Client: How does a binder cope with a site where greasy side chains lie among acidic and basic ones? My target is a zinicin-like metallopeptidase from Actinomycetes, possibly just one domain of it, and my binder is a nanobody.

The target sequence is: MWSRELANVDFLVEDVPPVPPRAETIPFSRLETEPGGRARIVVYRRPVEIRTKDTDETALLVHETVVEEVANLLGLEPESVDPES

The starting nanobody is: QVQLVESGGGLVQAGASLRLSCAASGSISSLDITKGGWYRQAPGKQRELVAAIRMLRGETNYADSVKGRFTISRDRAKNMVYLQMNSLKPEDTAVYYCNFEYYIYDEKQDSWGQGTQVTVSS

In silico complex, binder last:
């Protein structure tokens, strides 16, 4: 359904978020827009790794994180992007 | 910082059922809560694990004494865990405490509820 809308989205990984404010939560990702209408979803490795015990949990947390960013990019609710999650 | 509210305890006869609930409050994201659990402490005994659940995938772990009778579950959207206690025995009499493990930024924390009394009469 969303493959055309996502054709201009790059998915990247960085180790840690930039210097965060004194927030109670840590960002798992960020969304960037680039010239030409392209976007980047950057997932942070450290926050994900410390909260997960194995590869299966990591994959699920990354998936949920990406679904949220795609929903934000498209102006949708997360369940409209991935109703199964 | 994260406050937990337990409910659902009470006095029942052997063989009865009870359902405990625990809600985490505060500005904690469901993605920061890694594990939920129920512990119990009878008078004169050490606090012992009853059941635990990994919040993300729902993997469970039970004490041998409660397997087949108790079921832990969670609702990630509401930051809640539940304990369905069936076929209660007098030996299940204890104060039941919920516990959440979570992260504040990159530091692991945990919180405990105040406890709810479960009394099973023979």
């Amino acid at each position: 359904m969303w493959s055309r809308e996502l054709a201009n989205v790059d998915f990247l990984v960085e180790d840690v978020p930039p210097v965060p404010p004194r927030a109670e939560t840590i960002p798992f990702s960020r969304l960037e827009t680039e010239p030409g209408g392209r976007a980047r979803i950057v997932v942070y490795r450290r926050p994900v790794e410390i909260r997960t015990k194995d590869t299966d949990e990591t994959a699920l947390l990354v998936h949920e994180t990406v679904v949220e960013e795609v929903a934000n990019l498209l102006g949708l609710e997360p369940e409209s992007v991935d109703p199964e999650s | 910082q994260v406050q937990l509210v337990e409910s659902g305890g009470g006095l029942v006869q052997a063989g009865a059922s009870l359902r405990l609930s625990c809600a985490a409050s505060g500005s904690i994201s469901s993605l920061d809560i890694t594990k939920g659990g129920w512990y119990r402490q009878a008078p004169g005994k050490q606090r012992e694990l009853v059941a635990a659940i990994r919040m993300l995938r729902g993997e469970t772990n039970y004490a041998d004494s409660v397997k087949g009778r108790f079921t832990i579950s969670r609702d990630r959207a509401k930051n809640m865990v539940y304990l369905q206690m069936n076929s209660l025995k007098p030996e299940d009499t204890a104060v039941y405490y919920c516990n959440f493990e979570y992260y504040i930024y990159d530091e692991k924390q945990d919180s405990w509820g105040q406890g709810t009394q479960v009394t099973v009469s023979s």

Consultant: It has to cover nonpolar surface without stranding the charges nearby, on a site built from both helices and loops. Every structure and outcome here comes from prediction, and no binding has been measured. Numbering runs sequentially along each chain, with no antibody scheme. Each variant is compared with the reference, the best design up to that point.

Client: What happens with Y105Q, in the nanobody's CDR3?

Consultant: It ties with the starting design in silico and is not kept. The tyrosine rests against target P20 and I26, with its backbone hydrogen-bonded to target R51. Glutamine instead bonds to the backbone of target A23, while binder D106 picks up a salt bridge to R51. The gains and losses appear to cancel.

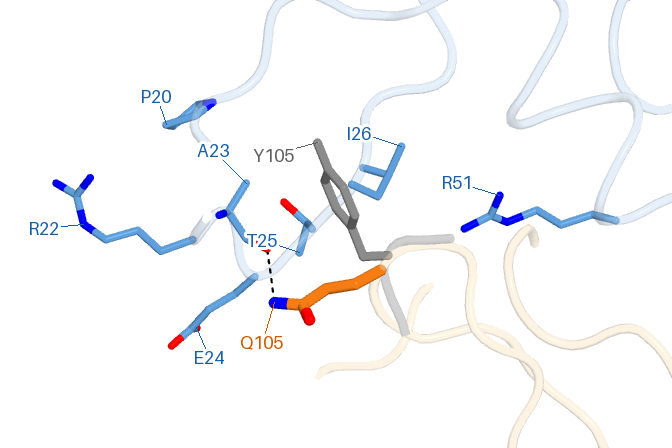
Y105Q near target P20, A23, I26 and R51, with the old side chain gray, the new one orange and target residues blue. These views use one predicted model apiece and draw its polar contacts as dashes; a bond that most other predictions lack is treated as absent in the text.

Client: And L31K, in CDR1?

Consultant: This variant outperforms the start in silico and becomes the reference. Leucine touches target F28 and L61. Lysine keeps both, extends to target E64 and T65, and forms a salt bridge with target E68. Its hydrocarbon stem can probably stand in for leucine while its charged tip reaches the acidic stretch of the helix.

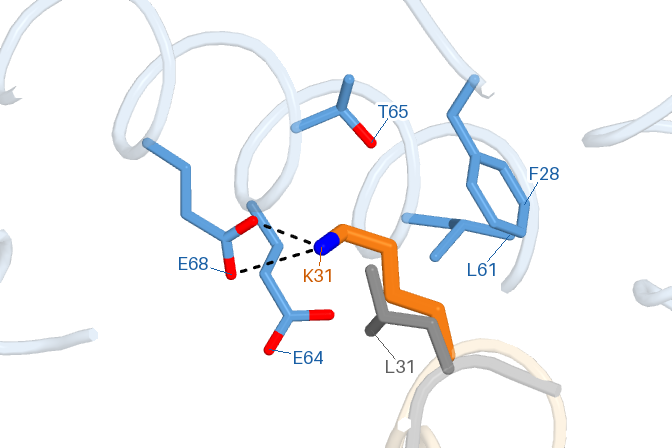
L31K with target F28, L61, E64, T65 and E68.

Client: What about L56E, in CDR2?

Consultant: It underperforms in silico, so leucine stays. Leucine lies against target E57 and L61. Glutamate sits by target L60 and L61, with its charge close to target E64. An acid probably pays twice here, by giving up water beside nonpolar groups and by approaching another acid.

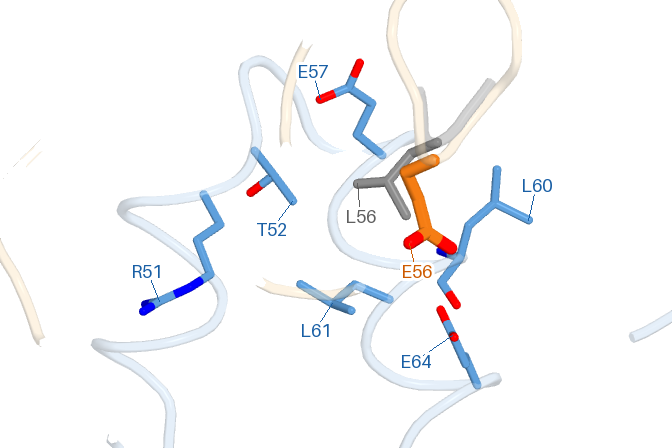
L56E among target E57, L60, L61 and E64.

Client: How do R57I, Y105L and D106F fare together?

Consultant: In silico they are level with the reference, and none is kept. Binder I57 retains the arginine's neighbours but loses its salt bridge to target D56. Binder L105 spreads along the target loop, touching V19 and A23 through I26. Binder F106 gives up a salt bridge to target R46 for broader contact, including target I26 and P47. The added nonpolar contact may only offset the lost ion pairs, though the swaps cannot be judged separately.

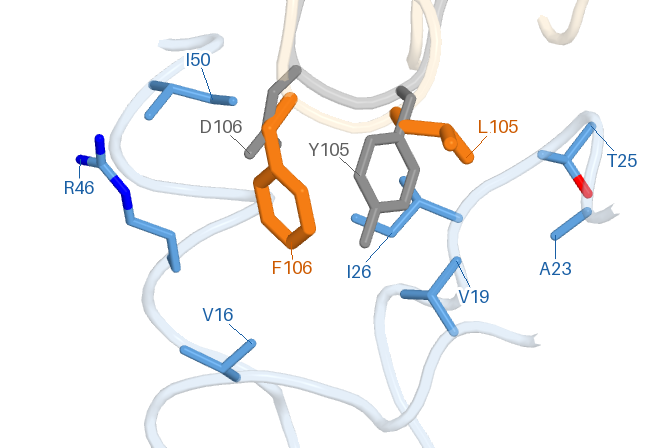
Y105L and D106F near target V19, A23, I26, R46 and I50.

Client: What does Y105Q do now that K31 is in place?

Consultant: Here it outperforms the reference in silico and is carried forward. The tyrosine's backbone bond to target R51 gives way to a glutamine hydrogen bond with the backbone of target R22. Binder D106 switches its salt bridge from target R46 to R51 and gains contact with target I26. That switch may help, but the same R51 pairing appeared when this swap made no difference, so the contacts don't fully explain the gain.

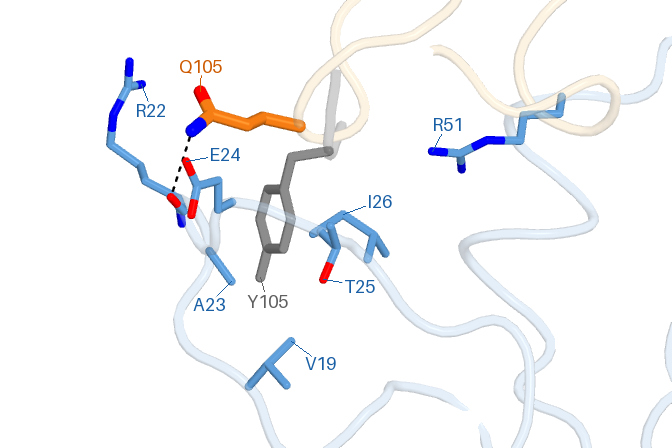
Y105Q beside target R22, A23, I26 and R51.

Client: Suppose we combine L56F, R57S and Q109R?

Consultant: The trio outperforms the reference in silico, and all three swaps are kept. Binder F56 holds leucine's contacts with target E57 and L61 and adds target R51 and T52. Binder S57 loses the salt bridge to target D56 and only grazes the helix. Position 109, in CDR3, makes no lasting contact with either side chain. The ring's wider coverage is a plausible cause, but this variant cannot assign the credit.

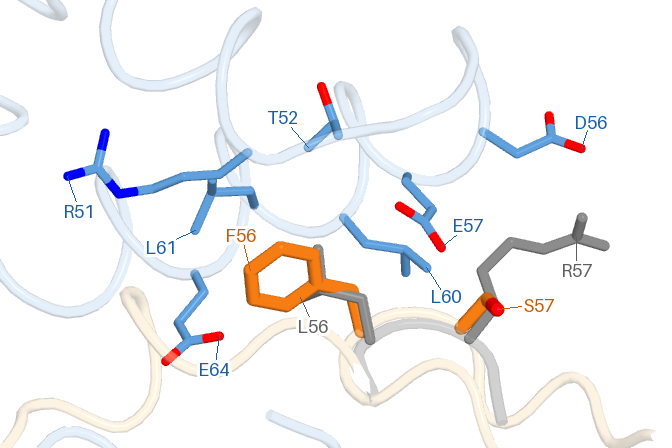
L56F and R57S facing target R51, T52, D56, E57 and L61.

Client: What comes of F56E?

Consultant: It underperforms by a wide margin in silico. The ring's contacts with target R51, T52 and E57 disappear, and glutamate again lies by target L60 and L61, near the like charge of E64. Binder Q105 also loses its bond to target R22. As with the earlier glutamate, the likely trouble is an acid where nonpolar cover is needed.

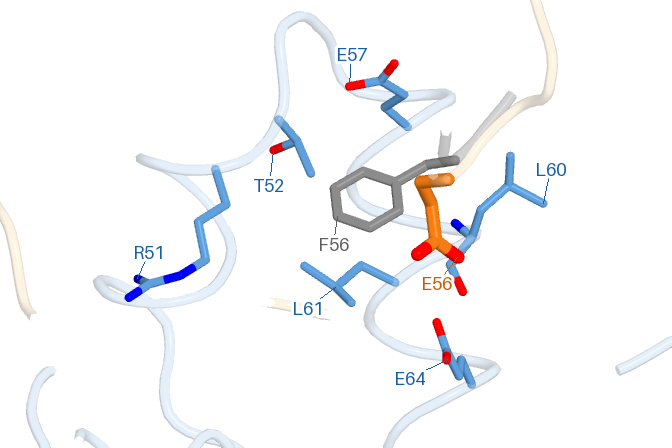
F56E with target R51, T52, E57, L61 and E64.

Client: And the CDR3 set of Y103H, D106T and E107R?

Consultant: In silico, that variant underperforms heavily. Binder H103 preserves the tyrosine's contacts with target I50 and R51, including the hydrogen bond to the I50 backbone. Binder T106 still touches I50 but loses target I26 and the R51 salt bridge. Position 107 has no persistent partner before or after. The clearest loss is at 106, yet histidine's smaller ring or the charge reversal at 107 could also matter.

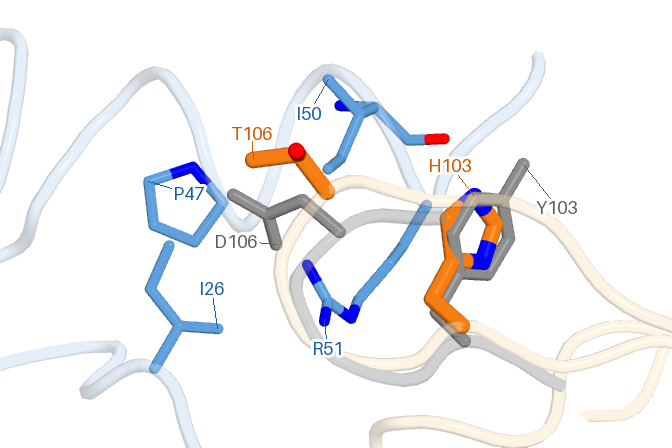
D106T and Y103H around target I26, P47, I50 and R51.

Client: What if K31L restores the original leucine?

Consultant: The result strongly underperforms the reference in silico. Leucine touches target F28, L61 and E64, but loses T65 and the salt bridge with E68. With no other contacts changing, this supports the inference that lysine's reach and charge are what count.

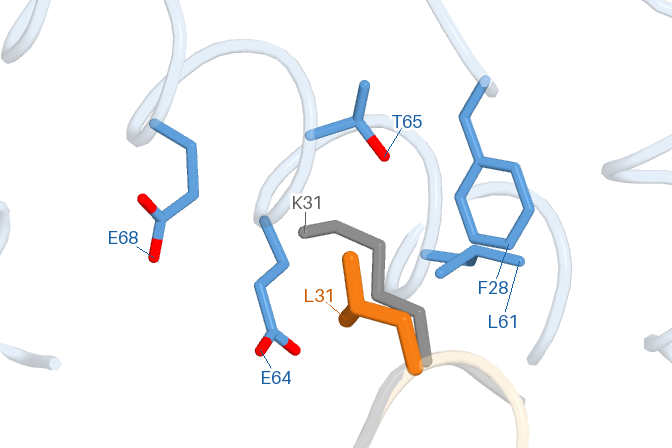
K31L against target F28, L61, E64, T65 and E68.

Client: How about F56L, S57R and Q105Y, also all starting residues?

Consultant: Together they underperform in silico. Binder L56 no longer reaches target R51 and T52, although binder R57 regains its salt bridge to target D56. Binder Y105 bonds to the backbone of target P21 and A23 in place of R22, and binder D106 swings from target R51 back to R46. The new polar contacts apparently fail to repay the losses, but no single swap can be blamed.

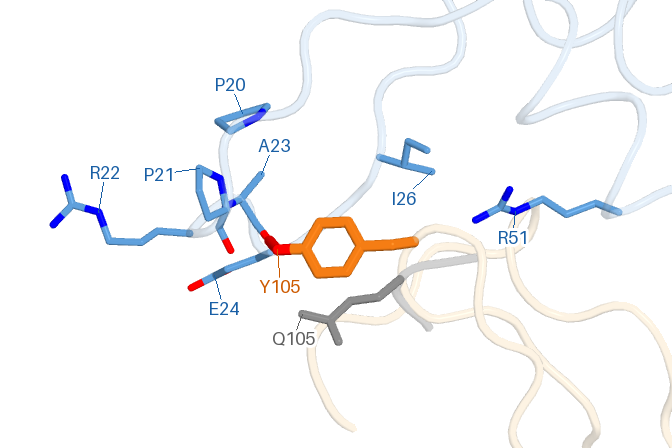
Q105Y near target P21, R22, A23, I26 and R51.

Client: What is the effect of T34S, in CDR1?

Consultant: It leaves performance essentially unchanged in silico, so threonine remains. Threonine leans on target R51, whereas serine, a methyl group smaller, only brushes it. That contact seems to contribute little.

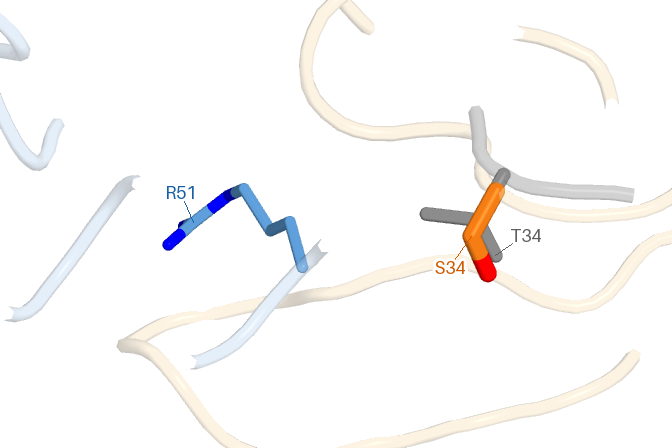
T34S next to target R51.

Client: What do K31R, F56Y and Q105Y give?

Consultant: They give a variant that underperforms severely in silico. Binder R31 forms its salt bridge with target E64 instead of E68. Binder Y56 keeps target E57 and L61 but loses R51 and T52. Binder Y105 makes new hydrogen bonds to the target loop's backbone, while binder D106 loses target I26, I50 and R51. Even similar side chains can settle differently, and the cost may be shared among them.

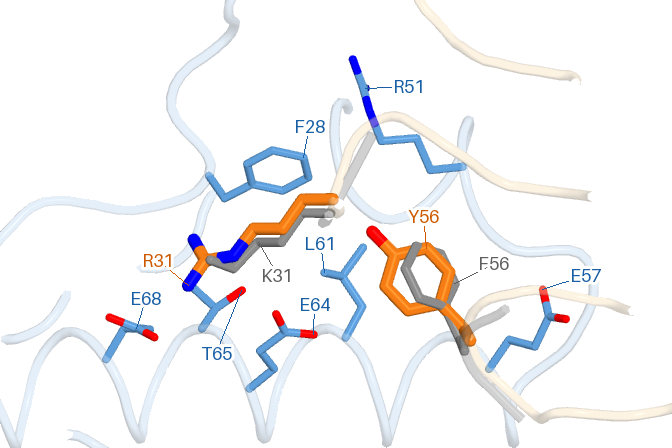
K31R and F56Y with target F28, R51, E57, L61, E64 and E68.

Client: And K31R and Q105Y paired with F56L?

Consultant: This combination also underperforms the reference in silico, though less sharply. Binder R31 hydrogen-bonds to target T65 and has no salt bridge to E68. Binder L56 touches target E57, L60 and L61, missing R51 and T52. Binder Y105 trades target R22 for I26, and binder D106 loses I26 and I50. Arginine has not reproduced lysine's pairing in either variant, but its own effect is not isolated.

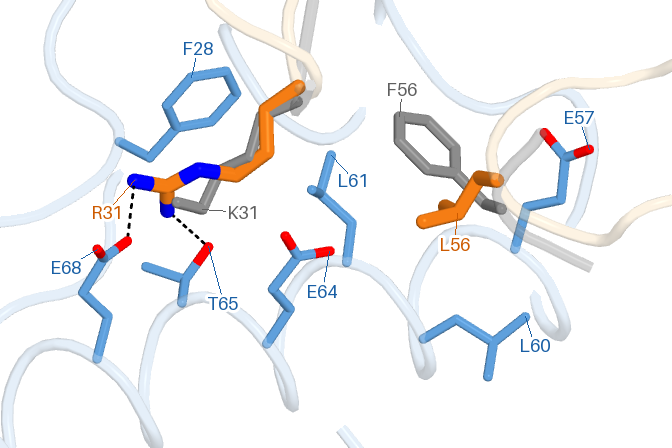
K31R and F56L by target F28, E57, L60, L61, T65 and E68.

Client: What happens with F56K?

Consultant: In silico it underperforms by a long way. Lysine touches target T52 and L61, loses R51 and E57, and forms no salt bridge despite the nearby acids. Binder Q105 lets go of target R22 as well. Since both charges fare poorly at 56, this spot probably calls for nonpolar bulk.

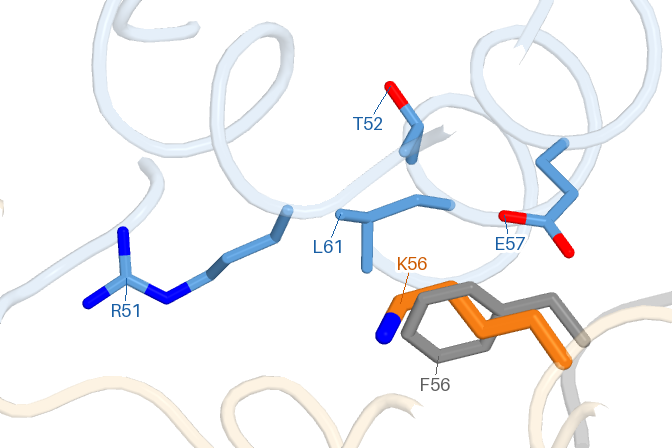
F56K among target R51, T52, E57 and L61.

Client: And E59Y, in CDR2?

Consultant: The tyrosine variant underperforms in silico. Glutamate forms a salt bridge with target K53, while tyrosine finds no stable partner. Binder D106 also shifts from target R51 to R46. Losing the K53 pairing is the simplest explanation, since a ring gains little with no surface to rest on.

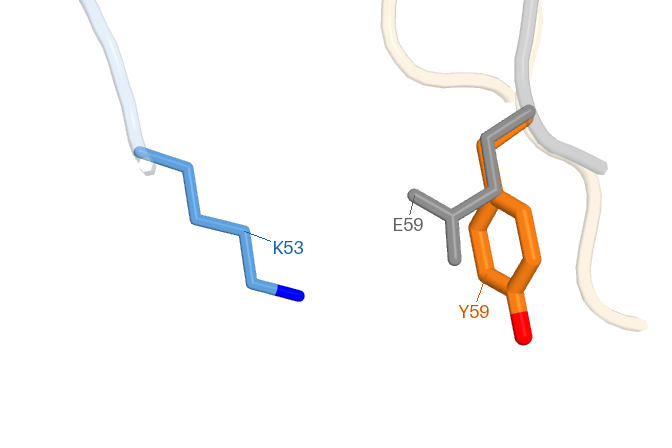
E59Y beside target K53.

Client: How does K31F compare?

Consultant: It underperforms the lysine reference in silico. Phenylalanine reaches the same target F28, L61, E64 and T65, but cannot form the salt bridge with E68. Covering that surface seems insufficient without the positive tip.

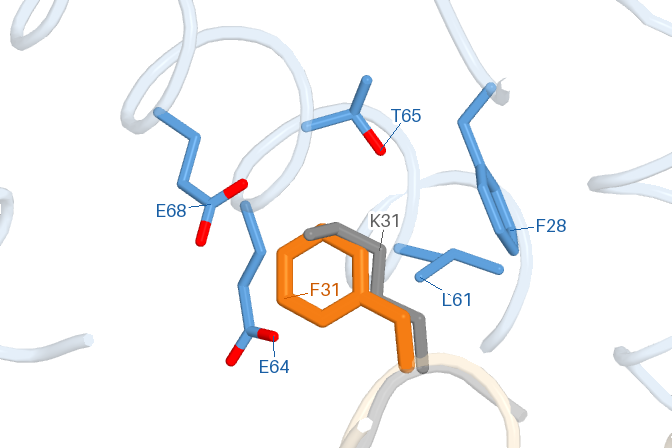
K31F with target F28, L61, E64, T65 and E68.

Client: What about Q105L?

Consultant: The two are about even in silico, and glutamine stays. Leucine gives up the bond to target R22, settles against target E24, T25 and I26, and bonds through its backbone to target R51. Binder D106 loses I26 and its R51 salt bridge. So neither that bridge nor the R22 bond looks indispensable, perhaps because nonpolar contact with the loop compensates.

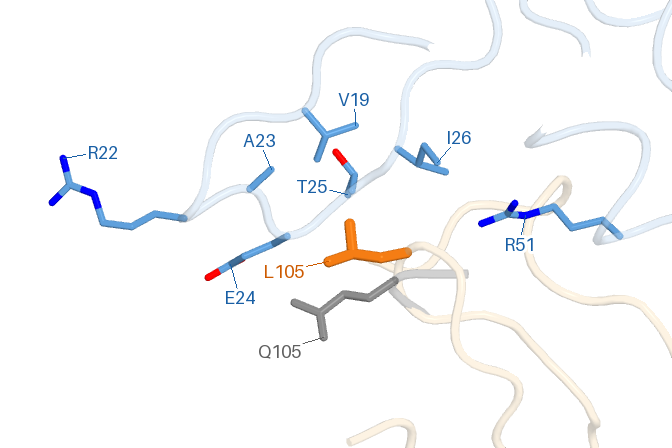
Q105L near target R22, E24, T25, I26 and R51.

Client: Which design comes out best overall?

Consultant: The one carrying L31K, L56F, R57S, Y105Q and Q109R. It far outperforms the start in silico, and its interface is predicted with confidence.

Its sequence is: QVQLVESGGGLVQAGASLRLSCAASGSISSKDITKGGWYRQAPGKQRELVAAIRMFSGETNYADSVKGRFTISRDRAKNMVYLQMNSLKPEDTAVYYCNFEYYIQDEKRDSWGQGTQVTVSS

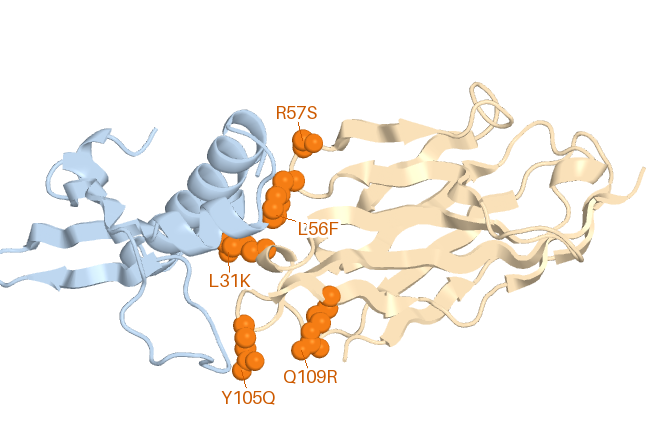
The whole final complex, with the target pale blue, the binder pale orange and side chains that differ from the start as orange spheres.

Client: So what does this target want from a binder?

Consultant: The predictions most clearly favor lysine at binder position 31, crossing target F28 and L61 to pair with E68, and phenylalanine at 56, covering target R51, T52, E57 and L61. They also favor glutamate at 59, opposite target K53.

The modelled interface further includes binder D32 and D106 pairing with target R51, binder R54 with target E57, binder R76 with target E64, and binder Y103 against target I50. None of these was changed alone, so their individual worth is uncertain. Position 105 accepts glutamine or leucine, and 34 accepts threonine or serine. S57 and R109 hardly engage the target and may be passengers.

The predictions argue against a purely nonpolar residue at 31, either charge at 56, and trading the acid at 59 for tyrosine. They favor nonpolar cover over the surface around target L61, with charges placed where they can reach an opposite partner.